Designing a minibinder for a recombination enhancement function domain

How can a small helical protein grip a surface made largely of loops? The target is a recombination enhancement function domain protein from Enterobacteriaceae, and its site mixes prolines, aromatic rings and leucines with charged side chains and exposed backbone. A binder has to cover nonpolar surface while finding partners for any polar groups it shields from water.

Target sequence: MSASTKNHLNVQYLPFPKRSPPTTEERRIANALGALPCIACYMPGVISNEVSLHHIAGRTAPGCHKKQLPLCRWHHQHAAPAEVREKYPWLVPVHADGVVGSKKEFTLLNKSEMELLADAYEMANIMH

Starting binder: MTPLEKRIVRLMRRLGADDFQISVSLRNKNILIYYLKKQRAKKRKKGEIDENFKEIEKILKILQ

This is the structural model for those sequences.
């Protein structure tokens, strides 16, 4: 039904990125990753156990449920207080929170998301 | 430790950093640069162009 590439009944029903439930294997992997501490805090040797799972590639790409990072709130979505960030500059979220954080700033002060995923897989003892 | 690393440790201690901050900064050049730039900006805002400020600038020049 879109104007510029237009086949009324056809475009609306094409199976672009499917939002299917995770497979049994994907659930197993996600559960294992979610049981880890924040994988970014672990780099400098800090254990932070309250995590949520960050989808590196978003939630619709093929295999996306296998590419999740356990991150604390300060590394996931929320800027830590300024005085905390002054002492611990790597506490920046991968999802920008105002002017603080971004994938680029997170990578600069921590490590790339794919490197952290490999670390998480190793820590969780997930066969690759 | 290298002479540069000893120099960095001395500077960071004079700036009030604890051993954890120093350890992480020695292992991650980008964190070290970020920390030093923040310290320089604080000193500029306060007008504190002292020996520590000058040492920050020398080390930043080496680190690029």
């Amino acid at each position: 039904m879109s104007a510029s590439t237009k086949n009324h009944l056809n475009v609306q029903y094409l199976p672009f990125p499917k939002r299917s439930p995770p497979t049994t294997e994907e659930r197993r992997i996600a559960n294992a990753l979610g049981a880890l501490p924040c994988i970014a805090c672990y780099m400098p040797g800090v254990i932070s156990n309250e995590v949520s799972l960050h989808h590196i590639a978003g939630r619709t790409a093929p295999g996306c449920h296998k590419k999740q990072l356990p991150l604390c709130r300060w590394h996931h979505q929320h800027a830590a207080p300024a005085e905390v960030r002054e002492k611990y500059p790597w506490l920046v979220p991968v999802h920008a929170d105002g002017v603080v954080g971004s994938k680029k700033e997170f990578t600069l002060l921590n490590k790339s998301e794919m490197e952290l995923l490999a670390d998480a897989y190793e820590m969780a003892n997930i066969m690759h | 430790m290298t002479p540069l690393e000893k120099r960095i440790v001395r500077l960071m201690r004079r700036l009030g950093a604890d051993d954890f901050q120093i350890s992480v900064s020695l292992r991650n050049k980008n964190i070290l640069i970020y920390y030093l730039k923040k310290q320089r900006a604080k000193k500029r805002k306060k007008g504190e162009i002292d020996e520590n400020f000058k040492e920050i600038e020398k080390i930043l020049k080496i680190l690029q």

All structures and effects on binding come from a computer model's assessment of the interface, not from measurement.

At the start, the binder's second helix sets F20 and V24 against the target patch around P44 and W90. On its third helix, N30, I31 and Y34 together meet target P89, W90, L108 and L109. Binder D18 and K42 form salt bridges with target K87 and E86, respectively. Every substitution is in the binder, and each mutant is built from and compared with the baseline, the best design so far.

What does Y34->Q do on the third helix?

Result: Predicted affinity decreases sharply. The tyrosine rests against target P89 and L109, and with glutamine the model cannot place the binder reliably. A flexible amide is probably a poor replacement for a broad ring against these nonpolar side chains.

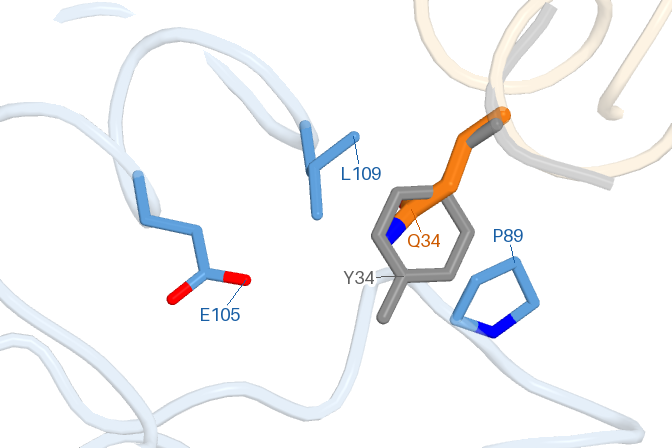
Y34->Q near target P89, E105 and L109, with the old side chain gray, the new one orange and target residues blue. Each close-up shows one of several predicted models, with close polar atoms joined by dashes; the description keeps to bonds found in a majority of the models.

How does its neighbor respond to Y35->H?

Result: This mutant is less likely to bind, by the model. Y35 only grazes target E86, yet the smaller, more polar histidine leaves the binding arrangement uncertain. So faint a contact does not explain the loss.

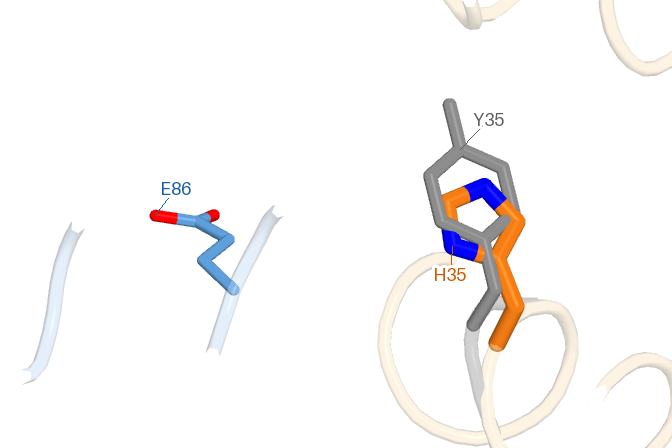
Y35->H beside target E86.

What follows from N28->A + N30->D, where a loop leads into the third helix?

Result: There is a large decrease in predicted affinity, and no dependable complex emerges. Binder N28 only brushes target L108, L109 and N110, but N30 lies against L108 and hydrogen-bonds to its backbone. Aspartate lacks the amide's hydrogen-bond donor and adds a charge, which may matter, although the two substitutions cannot be separated.

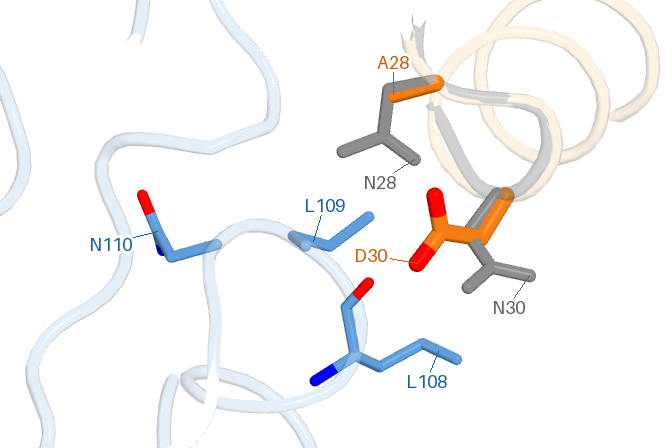
N28->A + N30->D laid onto the earlier pose, with target L108, L109 and N110.

What about Y35->K + K42->Q, which moves a positive charge along the third helix?

Result: By the model, binding becomes much less likely. In the baseline, K42 pairs with target E86 while Y35 hardly reaches it; the mutant has no clear placement. Lysine at 35 apparently cannot stand in for that salt bridge, though losing the tyrosine may also contribute.

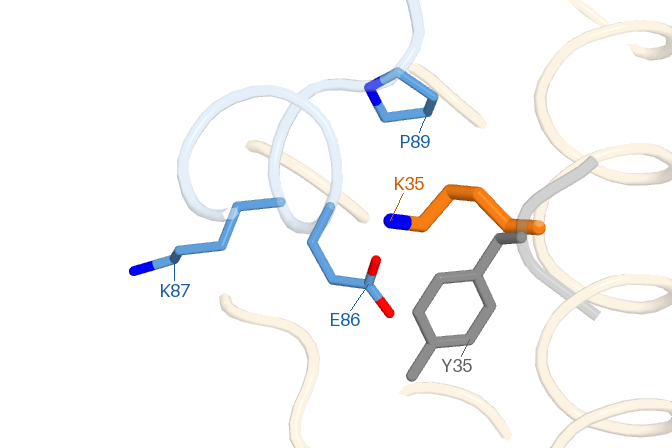
Y35->K with target E86, K87 and P89.

What happens when I31->K puts a charge beside the target's tryptophan?

Result: Predicted affinity increases, and this mutant becomes the baseline. Isoleucine touches target P89 and W90, whereas lysine lies along W90 and L109 and hydrogen-bonds to N110. Its hydrocarbon stem seems to preserve nonpolar contact while its amine reaches a polar partner. Binder Y34 also gains contact with target W90 and a hydrogen bond to E105, and binder Q21 now meets target Y88.

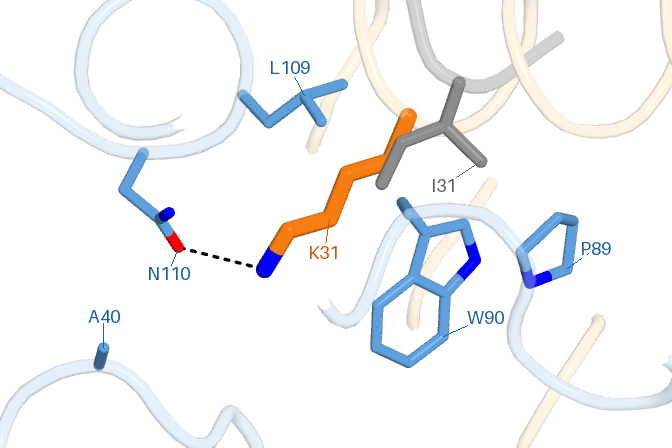
I31->K among target A40, P89, W90, L109 and N110.

With K31 in place, what does S25->M do on the second helix?

Result: Predicted affinity is essentially unchanged, so the baseline keeps serine. S25 has no lasting target contact. Methionine reaches target W90, but binder K31 loses its hydrogen bond to target N110, and the gain and loss may cancel.

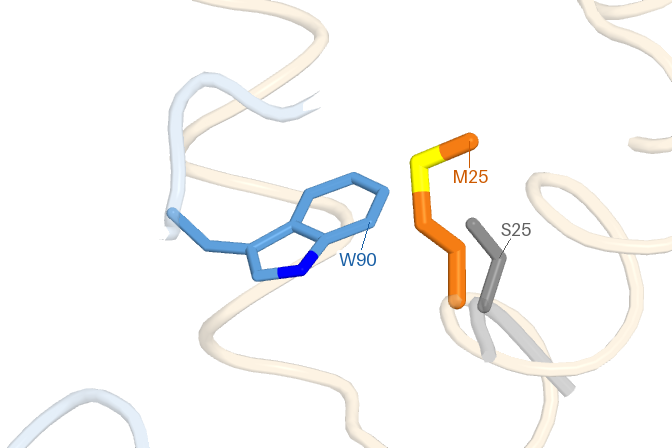
S25->M beside target W90.

How does V24->I, an addition of one carbon, fare?

Result: The mutant is far less likely to bind, by the model. Valine sits against target Y42 and W90 in this baseline, and isoleucine yields no trustworthy complex. Both are nonpolar and beta-branched, so limited room is the likely explanation.

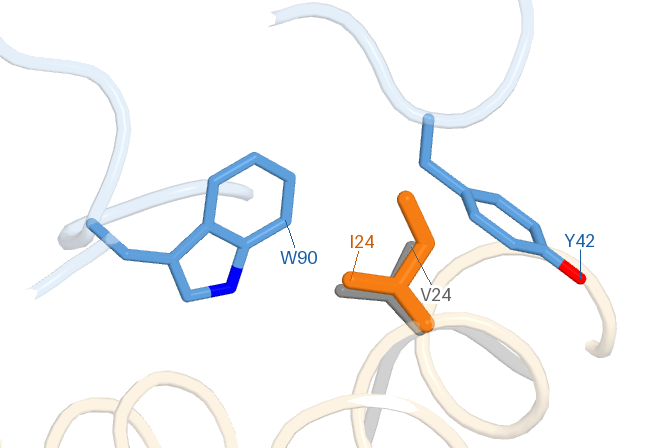
V24->I laid onto the earlier pose, with target Y42 and W90.

One helical turn away, what is the effect of F20->L?

Result: Predicted affinity decreases steeply. The phenylalanine spans target Y42, M43, V46, Y88 and W90, while the leucine mutant cannot be positioned with confidence. Nonpolar character alone seems insufficient here, and the ring's flat shape may matter.

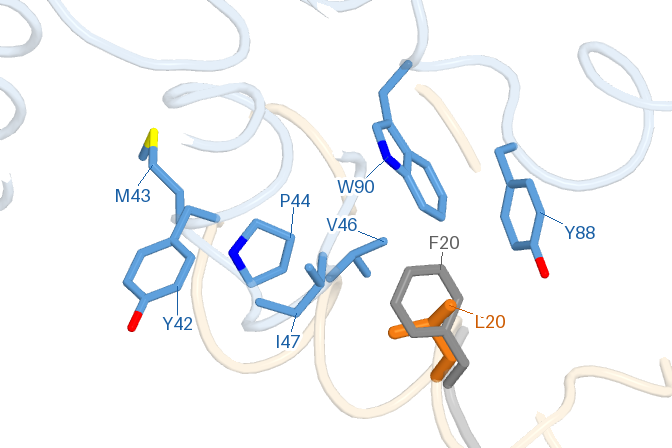
F20->L among target Y42, M43, P44, V46, I47, Y88 and W90.

What comes of N28->H + Q39->K, in the loop and the third helix?

Result: Predicted affinity increases greatly, and both substitutions join the baseline. Position 28 trades a hydrogen bond to the backbone of target L109 for ring contact with M43 and P44. Position 39, previously without a stable partner, forms a salt bridge with target E86. Binder V24 gains target P44, while binder K31 gives up its L109 packing and N110 bond and hydrogen-bonds to the L109 backbone instead. Both the added packing and the charge pairing plausibly help, but neither substitution can be credited alone.

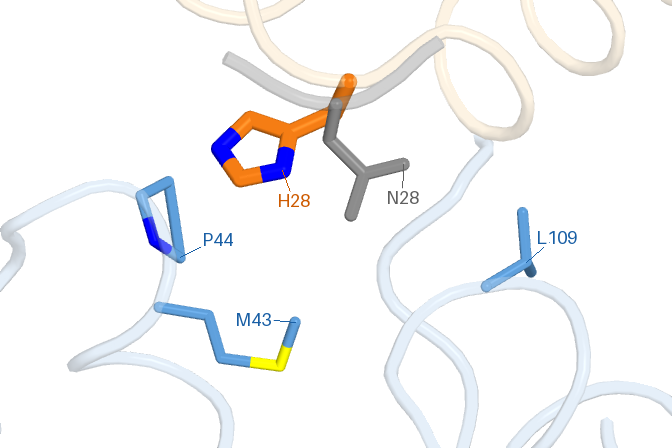
N28->H with target M43, P44 and L109.

What if K31->Q makes position 31 neutral but still polar?

Result: The model rates binding as much less likely. Lysine lies on target W90 and bonds to the L109 backbone, whereas glutamine leaves the complex ill-defined. Glutamine can also donate hydrogen bonds, so its shorter reach or missing charge may be responsible.

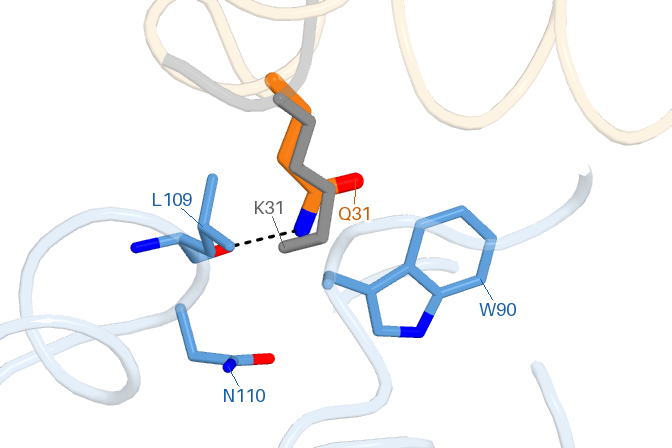
K31->Q near target W90, L109 and N110.

How does the more hydrophobic pair V24->W + K39->L compare?

Result: A large decrease in predicted affinity follows, with no reliable placement. Tryptophan may crowd the space valine fills against target P44 and W90, consistent with the isoleucine mutant. Leucine cannot keep the salt bridge to target E86, so either substitution could contribute.

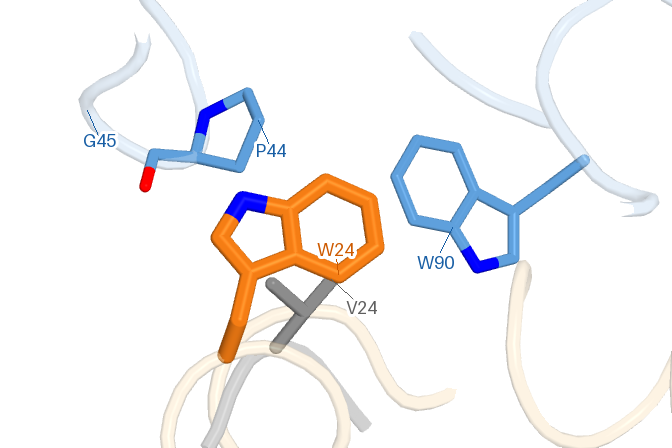
V24->W laid onto the earlier pose, with target P44, G45 and W90.

What does F20->N + R27->A do to the second helix?

Result: This mutant is far less likely to bind, by the model. F20 contacts target V46 and Y88, and R27 hydrogen-bonds to the backbone of target P44. Neither replacement holds a steady contact, and a new one between binder Q21 and target K87 apparently does not compensate. Each substitution's share is unknown.

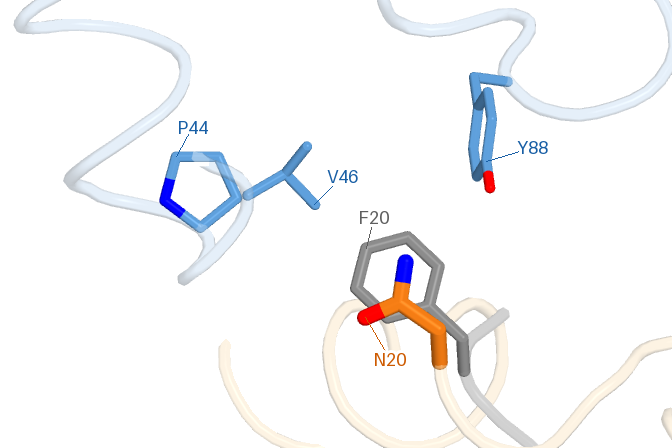
F20->N near target P44, V46 and Y88.

How does Y34->Q behave in the present baseline?

Result: Predicted affinity again decreases sharply, and the binder's position becomes uncertain. The tyrosine now touches target P89, W90, E105 and L109 and hydrogen-bonds to E105. Glutamine probably cannot reproduce this combination of a wide face and a distant polar tip.

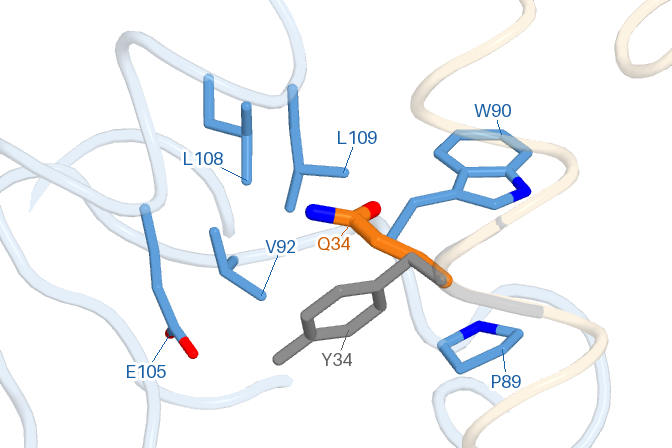
Y34->Q laid onto the earlier pose, with target P89, W90, V92, E105, L108 and L109.

What is the effect of F20->Y + V24->L?

Result: By the model, binding is much less likely. Yet position 20 still meets target V46 and Y88, position 24 still meets P44 and W90, and binder Q21 gains target K87. The contacts do not explain this outcome. Crowding by leucine or a poorly accommodated hydroxyl is possible, since keeping the same neighbors does not guarantee the same fit.

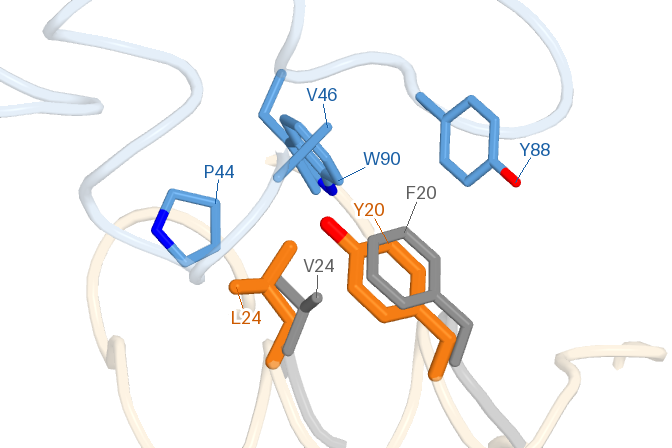
F20->Y + V24->L with target P44, V46, Y88 and W90.

What happens when K31->F places a ring near target W90?

Result: Predicted affinity decreases greatly, and the model settles on no convincing complex. Lysine both covers W90 and bonds to the backbone of target L109. Phenylalanine cannot make that bond, but neither can the original isoleucine, which does give a defined complex, so the rigid bulk of the ring may also interfere.

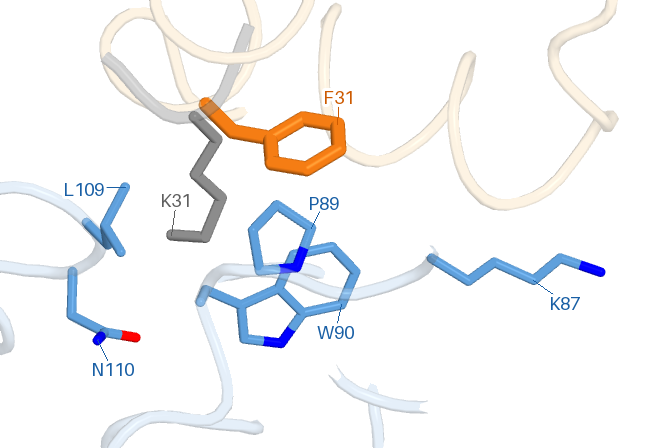
K31->F among target K87, P89, W90, L109 and N110.

What does Q21->A do on the second helix?

Result: The mutant is more likely to bind, by the model, and becomes the baseline. Glutamine hydrogen-bonds to the backbone of target K87 and touches Y88; alanine keeps only the Y88 contact. Binder D18 exchanges its salt bridge to K87 for packing and a hydrogen bond with target Y88, and binder F20 regains target W90. The smaller side chain may let its neighbors settle against these rings.

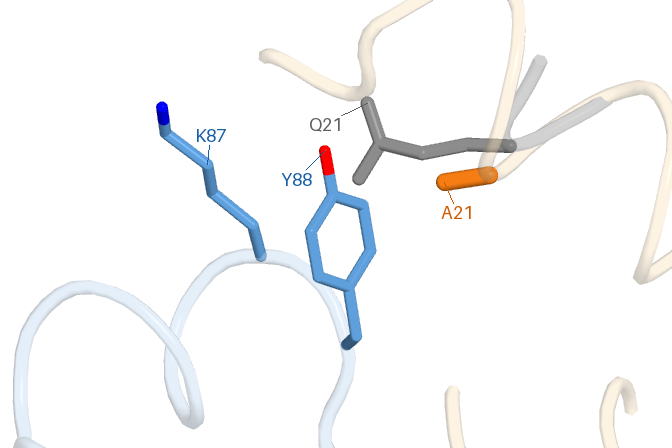
Q21->A beside target K87 and Y88.

With A21 in place, how does F20->D fare?

Result: Predicted affinity decreases, so phenylalanine stays. Its ring covers target V46, Y88 and W90, whereas aspartate only skims Y88. Binder N30 also loses its packing against target L108, while binder K31 gains a hydrogen bond to target N110. Lost ring contact is a plausible cause, but it does not explain why the penalty is milder than that of leucine in an earlier baseline.

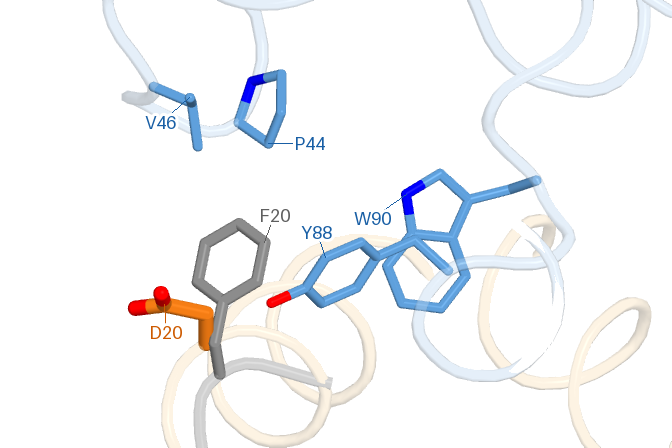
F20->D near target P44, V46, Y88 and W90.

The best design overall carries Q21->A + N28->H + I31->K + Q39->K. Its interface is confidently modelled, and its predicted affinity is far higher than that of the start.

Final binder: MTPLEKRIVRLMRRLGADDFAISVSLRHKNKLIYYLKKKRAKKRKKGEIDENFKEIEKILKILQ

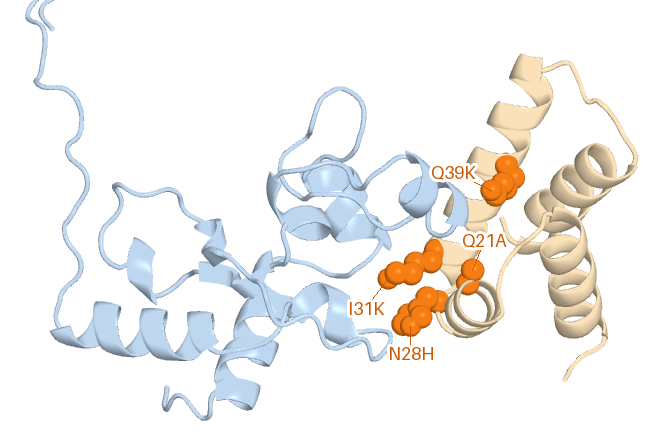
The final complex, with the target pale blue, the binder pale orange and side chains that differ from the start as orange spheres.

The predictions favor a binder whose second and third helices close around the target's Y88, P89 and W90 loop. On the second helix, they favor phenylalanine at 20 against target V46, Y88 and W90, a small alanine at 21, and a compact valine at 24 against target P44 and W90, with nearby binder D18 bonding to Y88. On the third, they favor side chains that both pack and hydrogen-bond: lysine at 31 for target W90 and the L109 backbone, and tyrosine at 34 for target P89, W90 and E105. Tyrosine is also preferred to histidine at 35, where it ends up against target P89. Histidine at 28, asparagine at 30 by target L108, and lysines at 39 and 42 facing target E86 have support only from paired substitutions. The predictions argue against enlarging binder position 24, removing the rings at 20 or 34, or replacing K31 with glutamine or phenylalanine.